# Fitting a helical minibinder to a phosphopantetheine-binding protein

How does a binder cover a surface where greasy and polar groups sit side by side? This site on a phosphopantetheine-binding protein from the Bacillus cereus group mixes leucines and phenylalanines with serine, threonine, glutamine and histidine. Burying hydrocarbon is generally favorable, but burying a polar group is costly unless a new partner replaces its hydrogen bonds to water.

Target sequence: SSVAGVVEYEAPRNTVEEKLVSIWQDILDIENIGIQHNFFEIGGHSLKATTMVSRIHKELMVEIPLGQIFQAPTIKGIGEFINSTKESVYASIKKVKEQDYYPLSSAQRRLYILN

Starting minibinder, 83 residues: DDDIYDKLRILLKDYRELYLEAKRSGFPVAEKAKELYNKFAEKFRKLLDTDDDDEKDDLIDELEELSKAMDKVWIAVYKAKKA

Predicted structure:
Amino acid sequence: SSVAGVVEYEAPRNTVEEKLVSIWQDILDIENIGIQHNFFEIGGHSLKATTMVSRIHKELMVEIPLGQIFQAPTIKGIGEFINSTKESVYASIKKVKEQDYYPLSSAQRRLYILN
Amino acid sequence: DDDIYDKLRILLKDYRELYLEAKRSGFPVAEKAKELYNKFAEKFRKLLDTDDDDEKDDLIDELEELSKAMDKVWIAVYKAKKA
């Protein structure tokens, strides 16, 4: 089934991957996009990749460096990066909450003490 | 296009960083990255300065072709990093 040397079609497995398929379909004007297809092998290039990054930011609220597309140029890889970025943001929020009693800057604390 | 200027600005920044990374790493491809970055920057400056819609369209086409050339350099840099 994969004798032709072409990447086998693999359907999106979750909501993030479904969204990425939709984004790629719009940008590349192609219907049959699987999560293992390489963006740069099916008509993508860095100018189109800037559009992809912008749409990911608007629609999924994740900032992706353009270079990440070159490191992981498939929907599967990009989707994994998106999910890991969301987990990192969640961990950051939890860490800040644990230190809530230090919201004041050093200058504000110094002013409080002087009186 | 409103969005096209922002996309090109993002590319210009990322291409500069790619060159600097390749240069710092001692990769021979850094010279090509520098060449393509300089051409891209020059064309982008011309695009920002022109009021002629036909010239804008031509410059955007040229910038897109430079972008495709830079993609090959970008892939080569990442292959060199893995080696």

All structures and binding effects here are computed predictions, not measurements.

Binder helices 1 and 3 face the site, which is helical apart from target H45 in a loop. Target residues are always labelled as such; all others belong to the binder. Each trial mutates the parent, the best design so far, and only a variant that ranks higher replaces it.

## Trial 1: D14G

Q: What happens when D14G removes a side chain from helix 1?

A: The ranking hardly moves, so the parent stays. D14 rests against target L66, which glycine only grazes, and S67 loses its hydrogen bond to target S46. Neither contact appears essential.

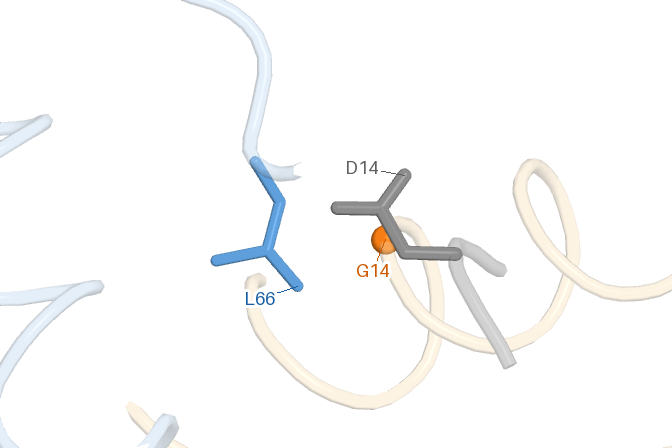
D14G beside target L66, with the old side chain in gray, the new residue in orange and the target in blue. These views use one predicted model apiece and draw its polar contacts as dashes; only those that persist from model to model count as bonds in the text.

## Trial 2: D71N

Q: How does D71N, an acid-to-amide mutation on helix 3, fare?

A: It ranks far lower and is dropped. D71 hydrogen-bonds to the backbone and side chain of target S46 while lying against target H45 and F70. The variant cannot be placed reliably. Asparagine swaps an acceptor oxygen for a donor group, which may upset a precise hydrogen-bonding arrangement.

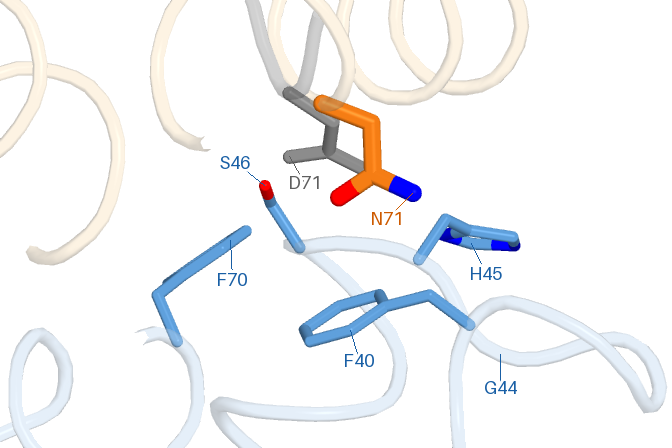
D71N among target F40, G44, H45, S46 and F70.

## Trial 3: E64S

Q: What does shortening an acidic side chain on helix 3 with E64S do?

A: The modelled interaction gets weaker, and E64 stays. Glutamate hydrogen-bonds to target H45 and presses against target H45 and L47. Serine merely brushes target L47, suggesting that reach, and perhaps charge, matters here.

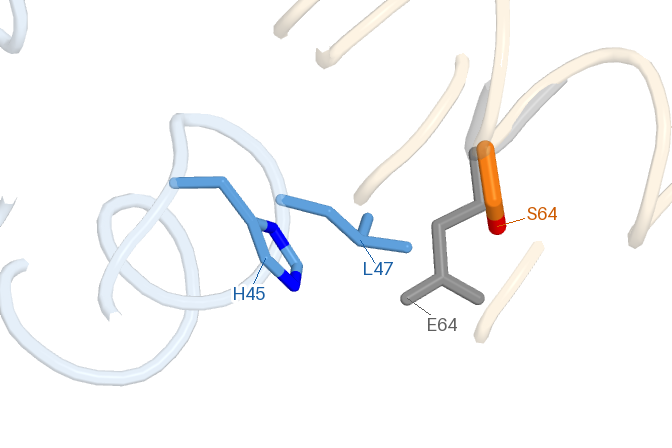
E64S near target H45 and L47.

## Trial 4: W74I

Q: W74I trades a broad aromatic ring on helix 3 for a compact branched chain. What follows?

A: A predicted gain, making this the new parent. Tryptophan spans target L66, G67 and F70, whereas isoleucine touches only target F70. On helix 1, I10 now packs against target T50, Y15 against target S46 and L18 against target L66. L11 leaves target T50, and S67 loses its hydrogen bond to target S46. Removing bulk may let the helices settle more favorably.

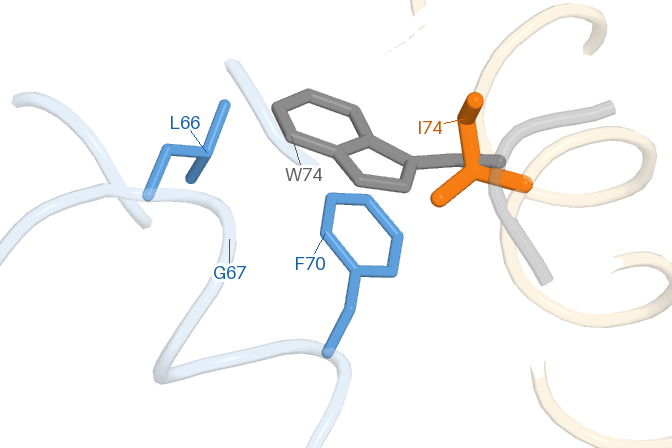
W74I facing target L66, G67 and F70.

## Trial 5: I4V+I74L

Q: What comes of two conservative mutations, I4V on helix 1 and I74L on helix 3?

A: The pair ranks level with the parent and is not kept. Valine gives up the contact I4 makes with target L47, while leucine preserves the one with target F70. L18 gains target G67, and K68 loses target H45. Either these shifts matter little or they offset one another.

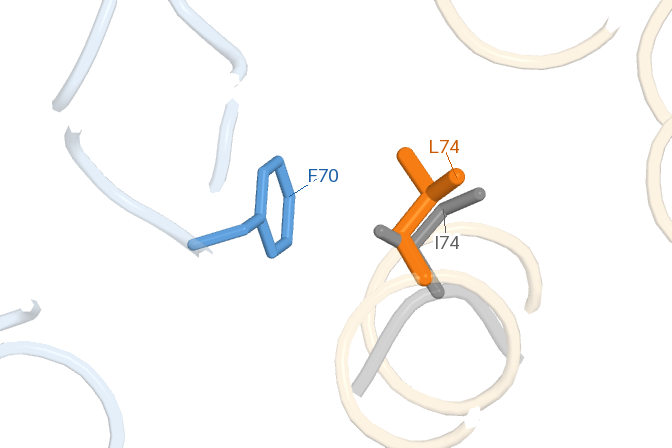
I74L beside target F70.

## Trial 6: Y15I

Q: How does the design respond to Y15I on helix 1?

A: With a large predicted loss, so Y15 remains. Tyrosine lies against target S46, its hydrogen-bond partner in the starting design. With isoleucine, no convincing binding mode emerges. The ring's reach, its hydroxyl or both may be needed.

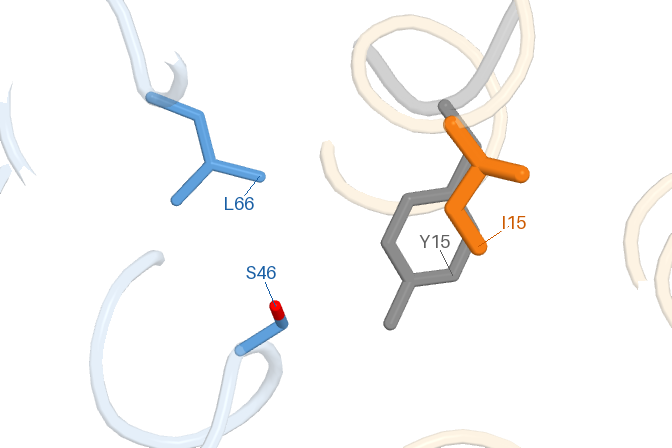
Y15I near target S46 and L66, with the variant overlaid on the parent's pose.

## Trial 7: L11Y+D14Y

Q: Where does the design rank when L11Y+D14Y puts two tyrosines on helix 1?

A: Far lower, and the parent stands. Y11 keeps leucine's contacts with target S46 and L47, adding target T50 and a hydrogen bond to target S46. Y14 extends from target L66 to target G67. However, the binder shifts: K7 gains packing against target T51, but I4, Y15 and L18 lose theirs against target L47, S46 and L66, respectively. The added bulk seems to buy local contacts at the expense of overall fit.

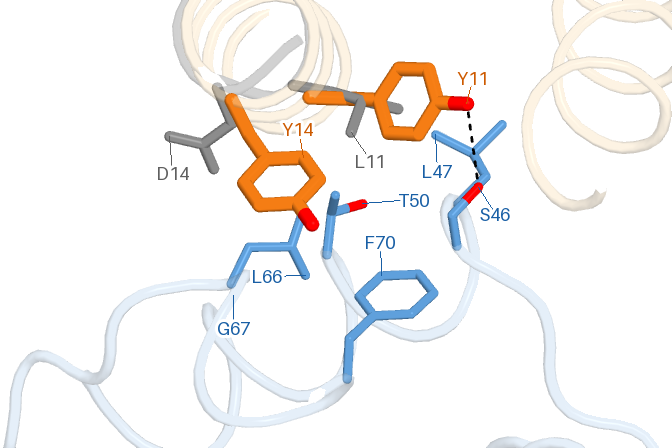
L11Y+D14Y with target S46, L47, T50, L66, G67 and F70, the parent overlaid on the new pose.

## Trial 8: L11E+Y78W

Q: What is the effect of a new charge on helix 1, L11E, with a larger ring on helix 3, Y78W?

A: The variant greatly underperforms in silico and is discarded. In the parent, L11 covers target S46 and L47, and Y78 meets target F70 and Q71. The variant has no dependable placement. A carboxylate against target L47 could be costly, but the tryptophan may also contribute.

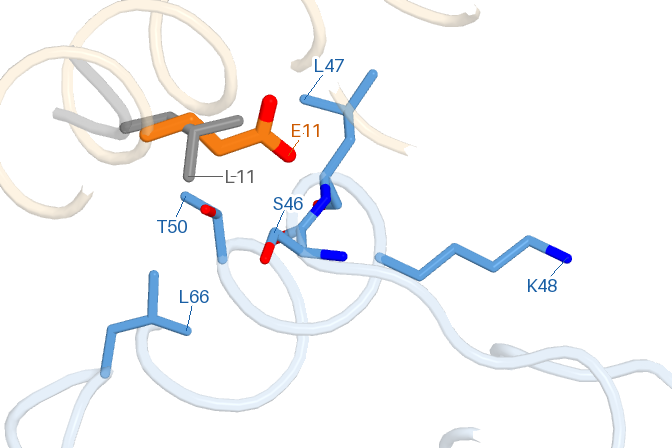
L11E near target S46, L47, K48, T50 and L66, with the variant overlaid on the parent's pose.

## Trial 9: D71E

Q: D71E keeps the charge and adds one methylene. How does it compare?

A: The modelled interaction gets much weaker, so aspartate stays. D71 hydrogen-bonds to target S46, whereas the glutamate variant finds no well-defined position on the target. Charge alone is evidently insufficient; the longer chain probably misplaces its oxygens.

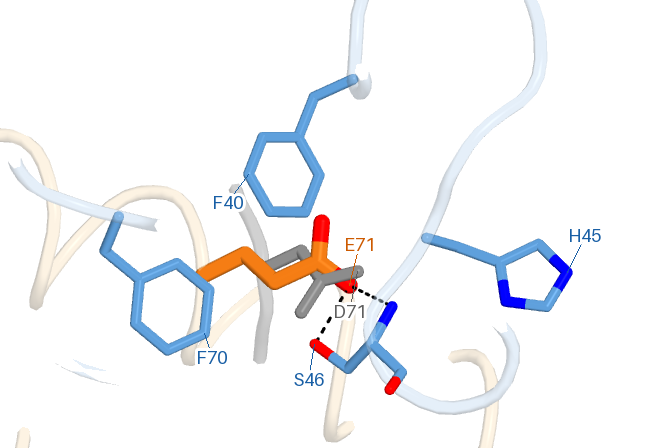
D71E among target F40, H45, S46 and F70.

## Trial 10: D14V+D71S

Q: What if D14V+D71S removes an acid from each contacting helix?

A: The prediction is essentially unchanged, as is the parent. Valine still meets target L66. Serine loses target F70 but keeps target H45 and the hydrogen bonds to target S46. Elsewhere, K7, L11 and S67 gain contacts while I10 and L18 lose them. At least alongside D14V, hydrogen-bond geometry at position 71 seems to matter more than charge.

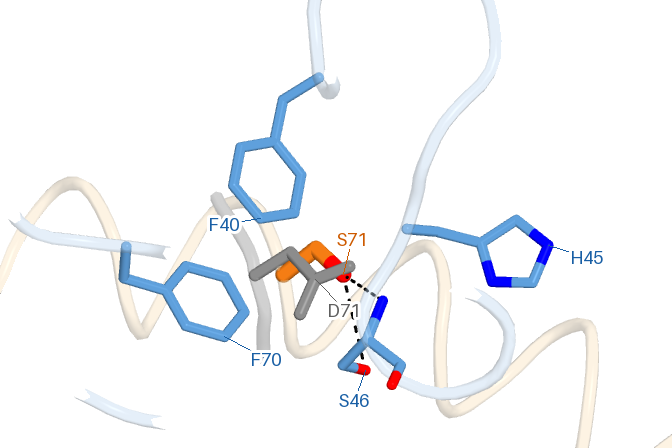
D71S among target F40, H45, S46 and F70.

## Trial 11: K7N

Q: How does K7N, a shorter, neutral side chain on helix 1, perform?

A: About as well as the parent, which is retained. Like lysine, asparagine touches target T50 and hydrogen-bonds to target T51, so the positive charge looks dispensable. S67 gains a hydrogen bond to the backbone of target L47, while L18 loses target F70.

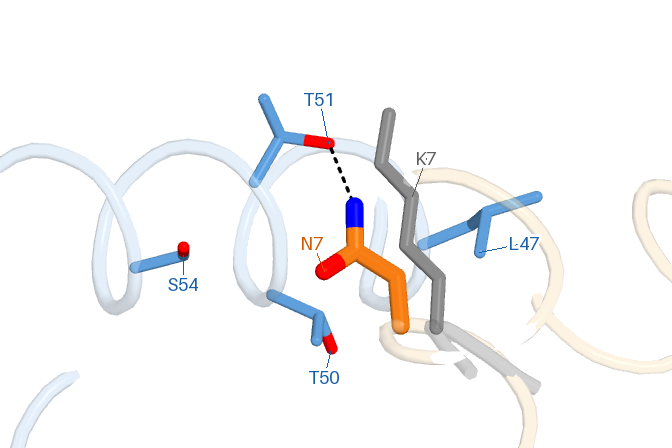
K7N near target L47, T50, T51 and S54.

## Trial 12: L48E+S67A

Q: What results from pairing L48E on helix 2 with S67A on helix 3?

A: The pair ranks higher, and both mutations carry forward. Position 48 has no lasting contact with the target before or after. S67 skims target H45, S46 and L47, while alanine makes no consistent contact. The contacts do not explain the gain. Alanine's preference for helices might help, but neither mutation is tested alone.

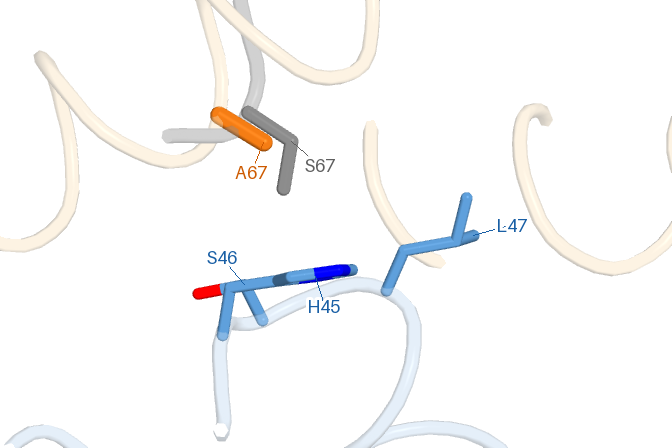
S67A near target H45, S46 and L47.

## Trial 13: D14E+L18W

Q: Does enlarging two helix 1 side chains with D14E+L18W alter the ranking?

A: Not appreciably, and neither is adopted. Glutamate maintains the contact with target L66. Tryptophan gives up leucine's packing against target L66 and F70, while K7 picks up target T50. The contacts of L18 appear expendable in this combination.

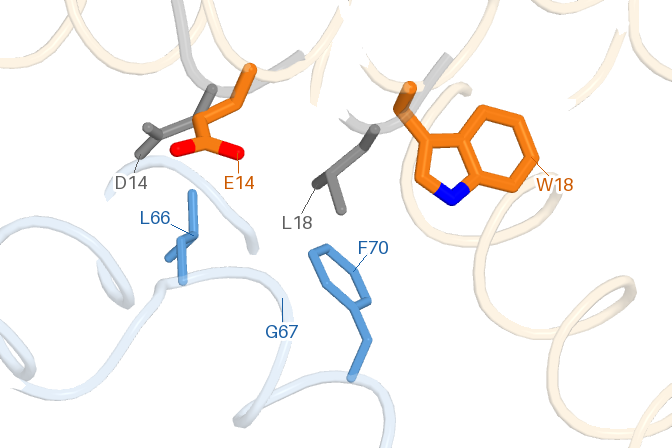
D14E+L18W beside target L66, G67 and F70.

## Trial 14: V73I

Q: What does one extra carbon on helix 3, V73I, bring?

A: No clear predicted change, so valine stays. Neither side chain engages the target persistently, consistent with a position outside the interface.

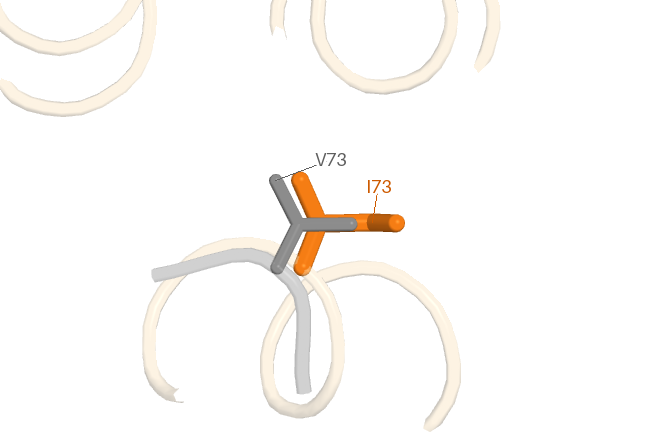
V73I, with no target residue close enough to be drawn.

## Trial 15: L8V

Q: L8V trims a hydrophobic side chain on helix 1. What is the result?

A: It outperforms the parent in silico and takes its place. Leucine sits against target L47, which valine scarcely reaches, and L18 loses target L66. Lost contacts do not themselves explain a gain, though the smaller residue may relieve crowding.

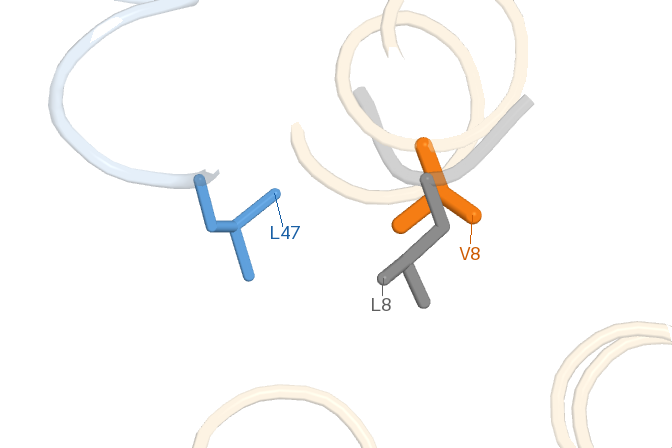
L8V beside target L47.

## Trial 16: Y19Q+I74W

Q: What happens when I74W restores the original tryptophan, together with Y19Q on helix 1?

A: There is a predicted loss, and both are set aside. Position 19 has no stable target contact in either form. Tryptophan again spans target L66, G67 and F70, where isoleucine meets only the last. This agrees with the preference for isoleucine in trial 4, although Y19Q could also play a part.

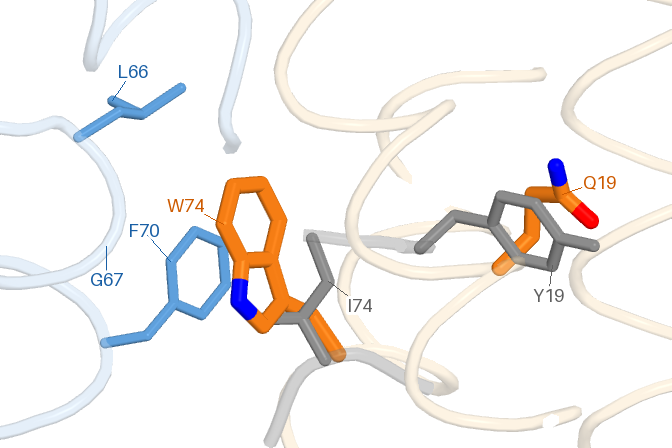
Y19Q+I74W, shown with target L66, G67 and F70.

## Trial 17: K7N

Q: How does K7N fare now that the parent carries L8V+L48E+S67A?

A: It again ranks about the same, and lysine remains. Asparagine preserves the hydrogen bond to target T51 and shifts its packing from that residue to target T50, while Y15 stops packing against target S46. Either polar side chain seems adequate.

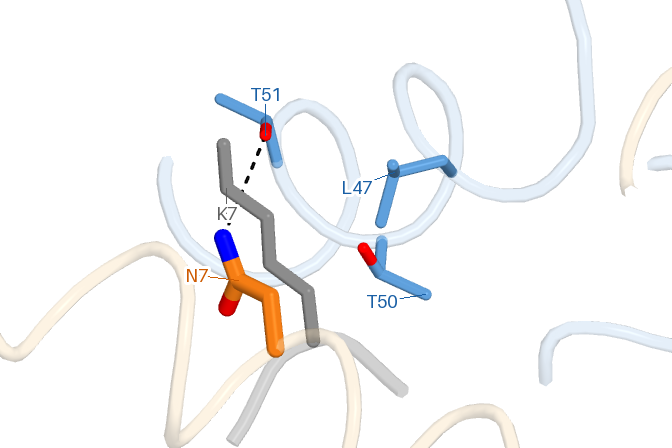
K7N near target L47, T50 and T51.

## Trial 18: D6S

Q: What does removing a negative charge from helix 1 with D6S do?

A: The modelled interaction holds steady, and the parent is kept. Neither aspartate nor serine makes sustained contact with the target, which probably accounts for the indifference.

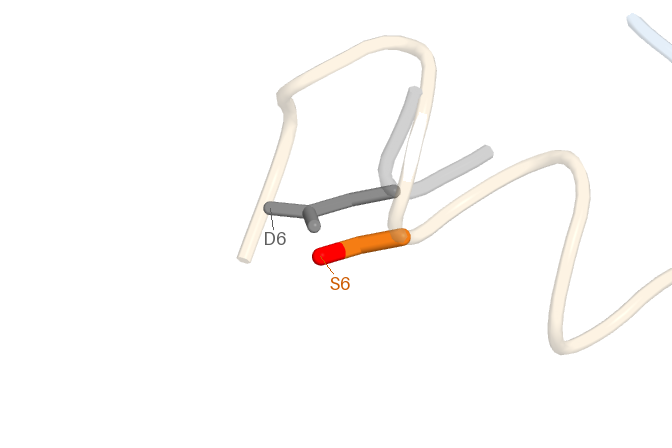
D6S, with no target residue close enough to be drawn.

## The resulting design

The best design carries L8V+L48E+S67A+W74I. It ranks far higher than the start, and its interface is predicted with confidence.

Final sequence: DDDIYDKVRILLKDYRELYLEAKRSGFPVAEKAKELYNKFAEKFRKLEDTDDDDEKDDLIDELEELAKAMDKVIIAVYKAKKA

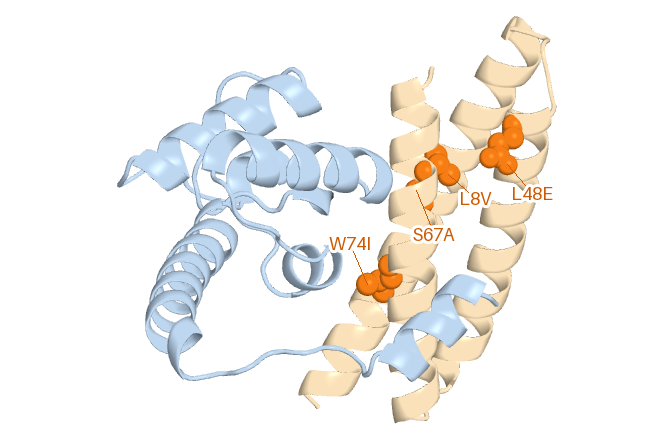
The final complex, with the target in pale blue, the binder in pale orange and side chains that differ from the start as orange spheres.

## What this target wants from a binder

The predictions favor a precise polar center around target H45 and S46. Position 71 needs a short side chain that hydrogen-bonds to target S46: aspartate serves, serine is tolerated alongside D14V, and asparagine and glutamate rank far lower. Tyrosine is strongly preferred to isoleucine at position 15, which also meets target S46, and glutamate to serine at position 64, beside target H45.

Around that center, they favor moderately sized hydrophobic residues: valine at position 8, leucine at 11 against target L47, and isoleucine, or possibly leucine, at 74. I75 and Y78 join I74 in covering target F70. Positions 7 and 14 are more permissive, with lysine or asparagine reaching target T51 and several side chains accepted beside target L66.

The predictions argue against tryptophan at 74 and, less certainly because the mutations come in pairs, against charge or aromatic bulk at 11. On this surface, they reward side chains that fit over those that simply touch more of the target.